Engineer: The target is a DUF2769 domain-containing protein from Archaea: MPVDDTKENLAICMNYCGTCPSLPYPPQPMLFCARGKSPEIIVKKGCKCPACLVYARYKLKDLYFCDIGKAP

The starting minibinder is: GFYFIRVDLKEGVKVKAKNVFTGTDPDKDYNVFKLFVKEKDAKKAIKKFKSHKGVESVRAIFIEDDLPEDLIVKNPFGIVIN

Predicted complex (target, then binder):
Amino acid sequence: MPVDDTKENLAICMNYCGTCPSLPYPPQPMLFCARGKSPEIIVKKGCKCPACLVYARYKLKDLYFCDIGKAP
Amino acid sequence: GFYFIRVDLKEGVKVKAKNVFTGTDPDKDYNVFKLFVKEKDAKKAIKKFKSHKGVESVRAIFIEDDLPEDLIVKNPFGIVIN
């Protein structure tokens, strides 16, 4: 389910992905599930997406949206 | 604009802050917190965090995008690292 690119969803996202051990540096575009994947190589060290309210609200199933990009 | 600051802490080090969202992964033993600060507060905050012996690394980047004001930490100097 596509994720809306809103300031509310960004704020929710950064409470979860913002402290994620796999968060890339630099962190842009942020809210990866709505905006697209990071241009950085992701070192997968765990994923906080399943605990995220955006994840639950949009019924997301994948992990590591920072690596795979927008939710379908 | 504002700064995104991510602080990675050494094993066993704790952080206490009312306006800072922290995250640990119990299975990964990562200690990390992040904050968004206004440009005027960033340099001193980064210097404070880098100088603390319990801090493993500090990464900071200026972000030109808008973010909701409630994400901005107004007093980064009130963050306690033990």

Analyst: All structures and outcomes here are computed predictions, not experimental measurements.

Engineer: Binder loop residue T22 grazes target T19. What impact does T22H have on binding strength?

Analyst: Predicted binding is essentially unaffected, so the starting sequence remains the working design. H22 finds no lasting contact, suggesting that its ring adds little here.

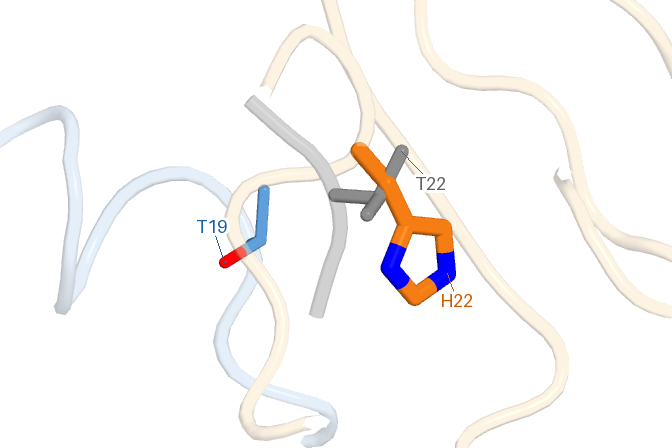
T22H beside target T19, with the old side chain gray, the new one orange and target residues blue. These views use one predicted model apiece and draw its polar contacts as dashes; the discussion ignores those that don't recur across predictions.

Engineer: Could T22V, at that same marginal contact with target T19, weaken the interaction?

Analyst: Unlikely; it is predicted to stay similar, and T22 stays. Valine swaps threonine's hydroxyl for a methyl and makes no stable contact, so the hydroxyl seems dispensable.

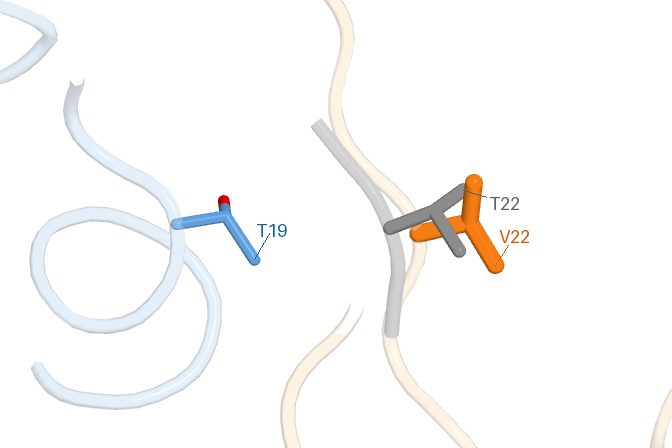
T22V beside target T19.

Engineer: In the binder's loops, Y30 rests on target K45, I63 on target M30 and P68 on target A11, while L71 brushes target N15. Is Y30R/I63K/P68G/L71M a gain-of-binding variant?

Analyst: No, it is predicted to lose binding and is dropped. No reliable bound arrangement emerges. A charge beside methionine or a more flexible loop could be costly, but no substitution is isolated.

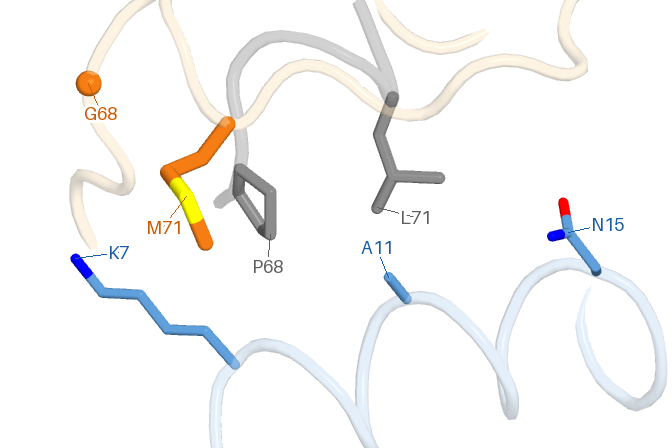
L71M and P68G laid onto the earlier pose, with target K7, A11 and N15.

Engineer: Binder F36, on strand 3, lies against target M14. How does F36Y/I63V/P68M/L71F, which also alters the loop residues facing target M30, A11 and N15, change affinity?

Analyst: It lowers predicted affinity and is set aside. The binder's placement becomes uncertain. Perhaps the added hydroxyl suits methionine poorly, or the loop needs proline's rigidity.

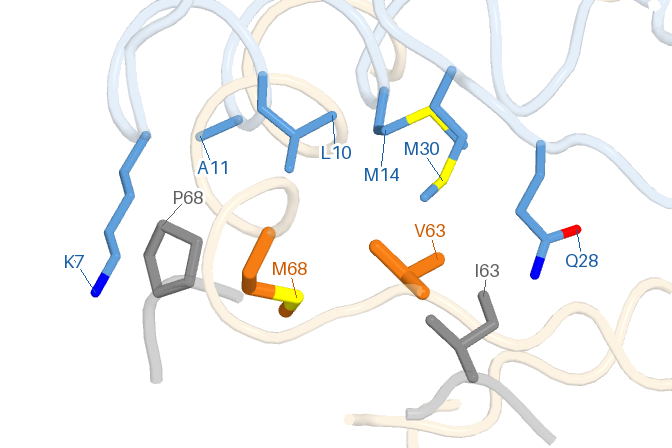
P68M and I63V laid onto the earlier pose, with target residues including A11, M14 and M30.

Engineer: What does F36L/P68F, changing just the residues on target M14 and A11, mean for target engagement?

Analyst: Weaker engagement is predicted, so F36 and P68 stay. There is no dependable complex to inspect. Every variant so far that replaces P68 fares worse, hinting that proline shapes this loop, though other substitutions always accompany it.

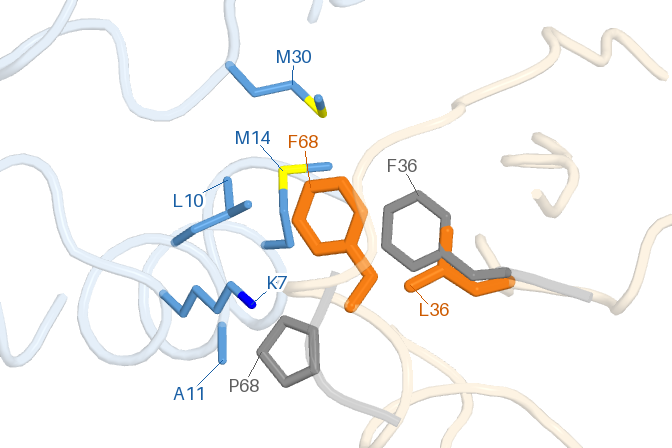
P68F and F36L laid onto the earlier pose, with target residues including A11, M14 and M30.

Engineer: Binder K34, on strand 3, only skims target G18. What is the impact of K34Q?

Analyst: Computed binding strength is about the same, and the substitution is not kept. Q34 hydrogen-bonds to the backbone of target G18, which may merely repay the cost of displacing water.

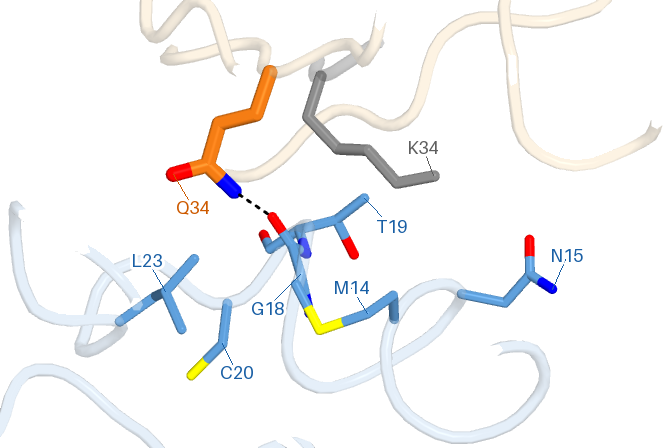
K34Q with target residues including M14, G18 and T19.

Engineer: Binder F4, on strand 1, contacts target L23 and P27, and R59, on strand 4, lies against target Y25. In the loops, F21 meets target T19 and D65 grazes target M30. Could F4H/F21L/R59A/D65S weaken the interaction?

Analyst: Yes, it is predicted to, and it is discarded. Its contacts cannot be trusted, but a more polar ring and shorter side chains plausibly remove packing surface.

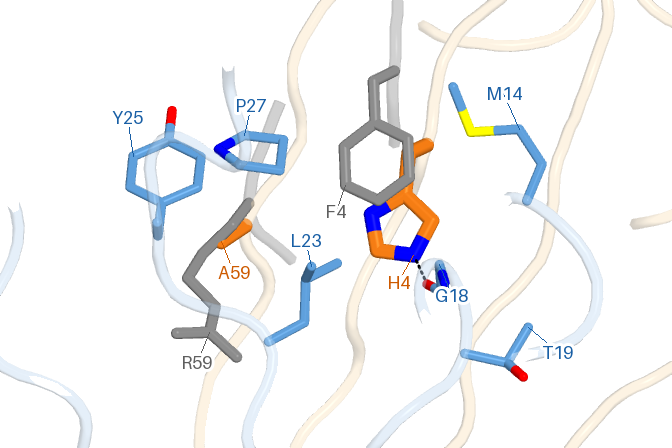
F4H and R59A with target residues including L23, Y25 and P27.

Engineer: Binder F62, on strand 4, brushes target Q28, while binder K34, R59 and I63 face target G18, Y25 and M30. Does K34S/R59Q/F62K/I63V count as a gain of binding?

Analyst: No, it is neutral in the predictions and is not adopted. S34 hydrogen-bonds to the target G18 backbone, Q59 still lies on target Y25, V63 meets target P27 and Q28, and K62 has no persistent partner. Binder F4, F21 and F36 gain packing on target G18, M14 and M30 respectively, but binder A60 loses its backbone hydrogen bond to target Y25. Gains and losses may cancel.

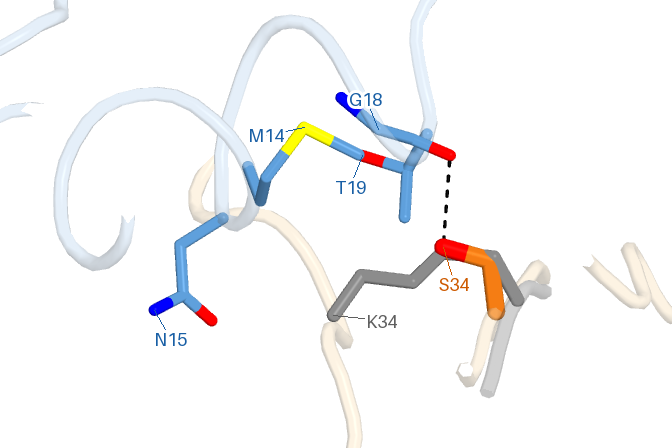
K34S with target M14, N15, G18 and T19.

Engineer: Binder loop residue K28 has no stable contact, and K34 skims target G18. How does K28R/K34E change affinity?

Analyst: Modelled affinity falls, so both lysines stay. No convincing pose appears. Glutamate cannot donate a hydrogen bond as glutamine and serine can, and may sit poorly near backbone carbonyls, although K28R could also contribute.

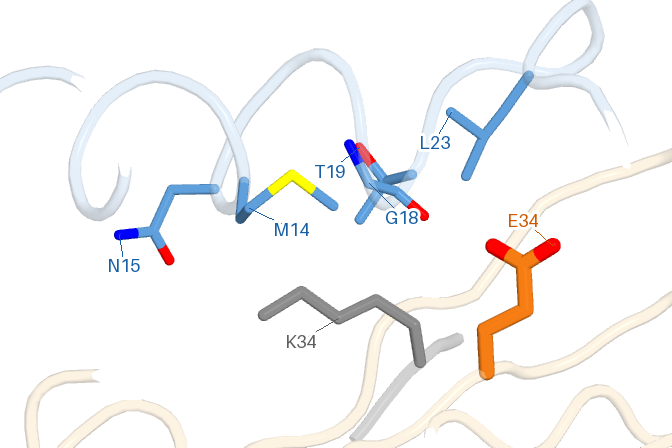
K34E with target residues including M14, G18 and T19.

Engineer: Predict the consequence of Y30R alone, replacing the loop tyrosine on target K45.

Analyst: Little change in engagement is expected, and Y30 stays. R30 holds no contact, but binder P26 takes over at target K45, while binder F21 and F36 pick up target M14 and M30. The earlier loss with Y30R therefore probably involves its companion substitutions.

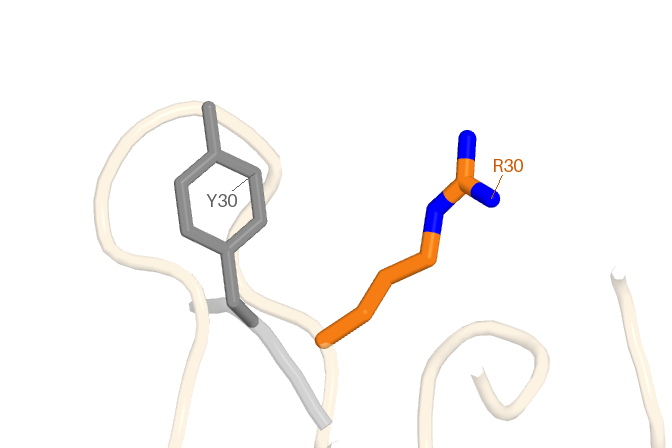
Y30R with the old binder laid onto the new pose and no target residue close enough to draw.

Engineer: Binder V32, on strand 3, lacks a regular contact, and loop residue D66 lightly touches target K7 and L10. What impact does V32I/D66S have?

Analyst: Predicted binding strength is unaffected, leaving the working design as it is. I32 remains unengaged and S66 keeps the same faint contacts, so both seem peripheral in this pose.

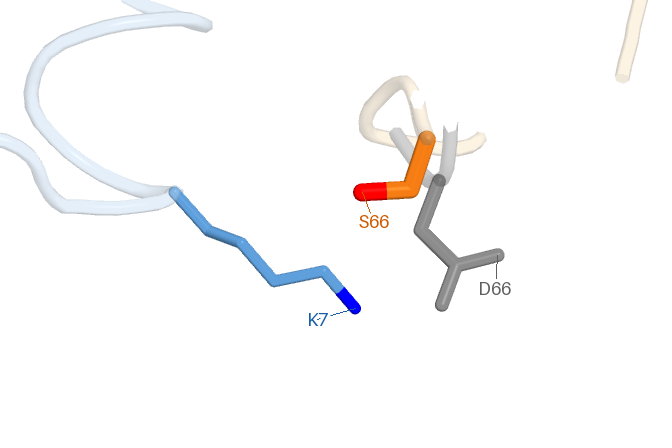
D66S beside target K7.

Engineer: Binder F21 rests on target T19, and the backbone of A60, on strand 4, hydrogen-bonds to target Y25. Could F21L/A60K weaken the interaction?

Analyst: Yes, weakening is predicted, and neither is kept. The binder has no well-defined placement. Both variants containing F21L fare worse, which suggests the ring matters, but a long lysine might also crowd target Y25.

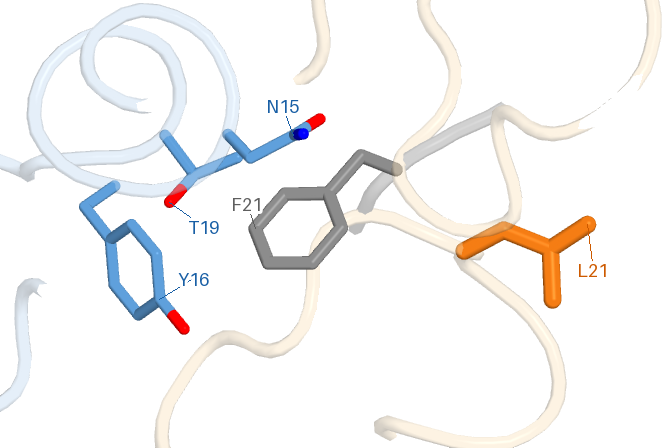
F21L with target N15, Y16 and T19.

Engineer: Should K34I, replacing the lysine that skims target G18, be considered a gain-of-binding variant?

Analyst: Yes, it gains predicted binding and becomes the working design. I34 packs against target M14 and G18, and the pose shifts. Binder F21 gains target A11 and M14, and binder T22 forms a backbone hydrogen bond to target N15. Glycine's lack of a side chain probably leaves room on the target helix for a branched nonpolar group, which the polar replacements do not supply. Isoleucine also suits a strand.

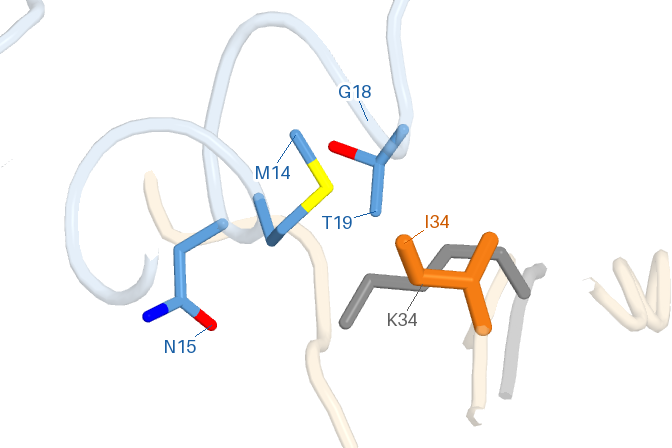
K34I with target M14, N15, G18 and T19.

Engineer: In this pose, binder I61, on strand 4, just reaches target P26 and P27, and loop residue D65 has no lasting partner. How does I61F/D65E change affinity?

Analyst: It raises predicted affinity greatly, and both join K34I in the working design. F61 lies against target Y25, P26 and P27, and E65 forms a salt bridge with target R35. Aromatic rings pack well on prolines, and glutamate reaches farther than aspartate, so either or both may be responsible.

Elsewhere, binder R6 gains a hydrogen bond to the target G18 backbone, and binder F4 trades target Y25 for M14 and M30. Binder I34 and F36 lose their packing on target M14 and M30 respectively.

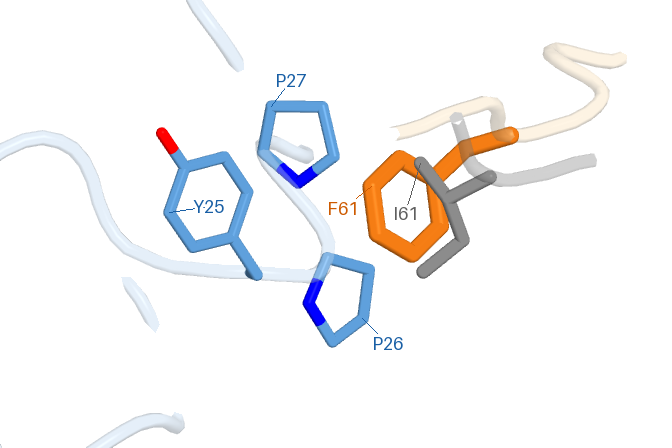
I61F with target Y25, P26 and P27.

Engineer: On binder strand 1, F2 grazes target M30, while R6 hydrogen-bonds to target Y25 and the G18 and C20 backbone, and lies along target T19 and Y25. Binder F61 covers target Y25 to P27, and D66 brushes target K7. What do you predict for F2L/R6Y/F61L/D66Y?

Analyst: Much weaker engagement is expected, so it is rejected. No credible complex is obtained. Tyrosine cannot reproduce arginine's spread of hydrogen bonds, and leucine lacks a flat aromatic face. These are plausible causes, but their effects cannot be separated.

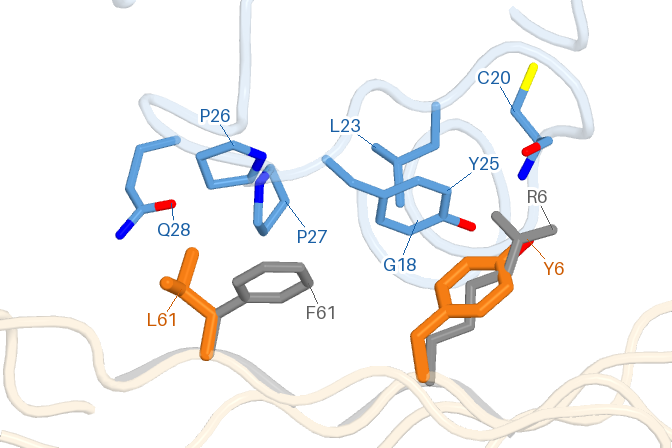
R6Y and F61L laid onto the earlier pose, with target residues including G18, C20, Y25 and P27.

Engineer: Binder V32 now sits on target T19, R59 on target Y25 and F61 on target Y25 to P27, while E65 pairs with target R35. Identify the impact of V32I/R59Q/F61L/E65G.

Analyst: Computed binding strength drops sharply, and the working design stands. The bound geometry is unresolved. V32I and R59Q appear in neutral variants before the pose shift, so suspicion falls tentatively on removing the ring and the acidic side chain.

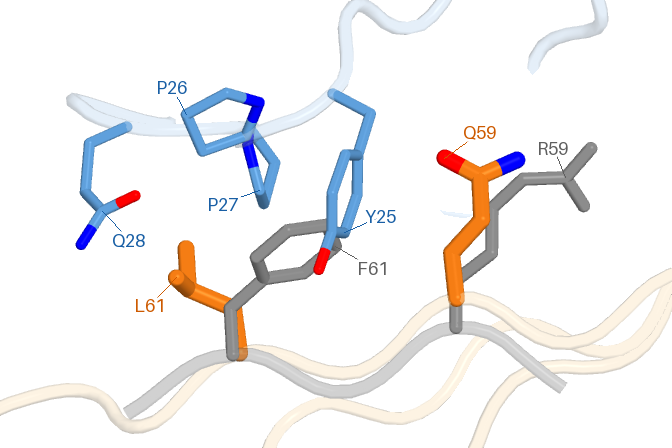
F61L and R59Q with target Y25, P26, P27 and Q28.

Engineer: Binder T22 and F62 make backbone hydrogen bonds to target N15 and Q28 respectively. Binder I63 contacts target Q28 and M30, and loop residue D70 is unengaged. Could T22H/F62K/I63L/D70Y weaken the interaction?

Analyst: Unlikely; it is predicted to strengthen it, and all four enter the working design. H22 and K62 retain the backbone bonds, L63 keeps the same partners, and Y70 grazes target K7 and E8. Binder F36 regains target M30, while binder F4 loses target L23 and M30. These contacts do not clearly explain the gain.

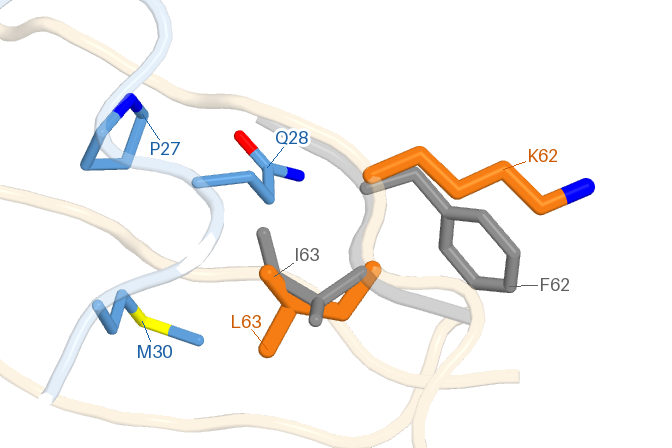
I63L and F62K with target P27, Q28 and M30.

Engineer: Which design is best overall?

Analyst: The one carrying T22H/K34I/I61F/F62K/I63L/D65E/D70Y, with a confidently modelled interface and far better predicted binding than the start: GFYFIRVDLKEGVKVKAKNVFHGTDPDKDYNVFILFVKEKDAKKAIKKFKSHKGVESVRAFKLEEDLPEYLIVKNPFGIVIN

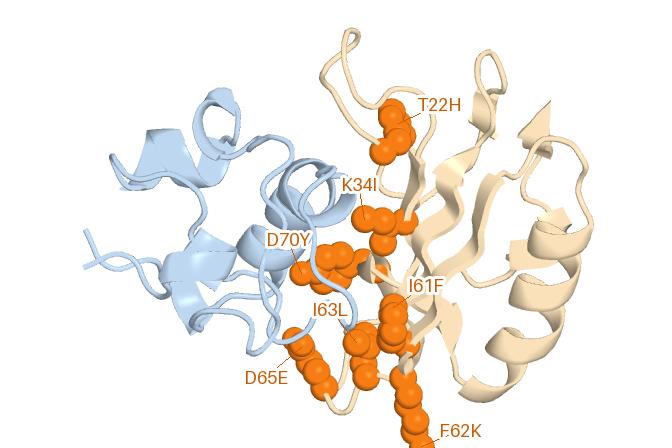
The final complex, with the target pale blue, the binder pale orange and side chains that differ from the start as orange spheres.

Engineer: What does this target want from a binder?

Analyst: The predictions favor nonpolar cover for the target's helical surface from A11 to T19. That means isoleucine at binder position 34, the only gain traced to a single substitution, alongside binder F4, F21, V32 and F36. At the target's Y25 to M30 loop, they favor an aromatic ring at binder position 61, a long side chain at 59 and an aliphatic one at 63.

Polar contacts complete the modelled interface. Binder R6 hydrogen-bonds to target G18, C20 and Y25, binder E65 pairs with target K7 and R35, and binder D29 with target K48. Binder positions 22 and 62 make backbone bonds and appear to tolerate different side chains.

The predictions disfavor variants with glutamate at binder position 34, leucine at 21 or 61, glycine at 65, or replacements of binder F4, R6, F36 or P68, though each of these warnings rests on combined substitutions.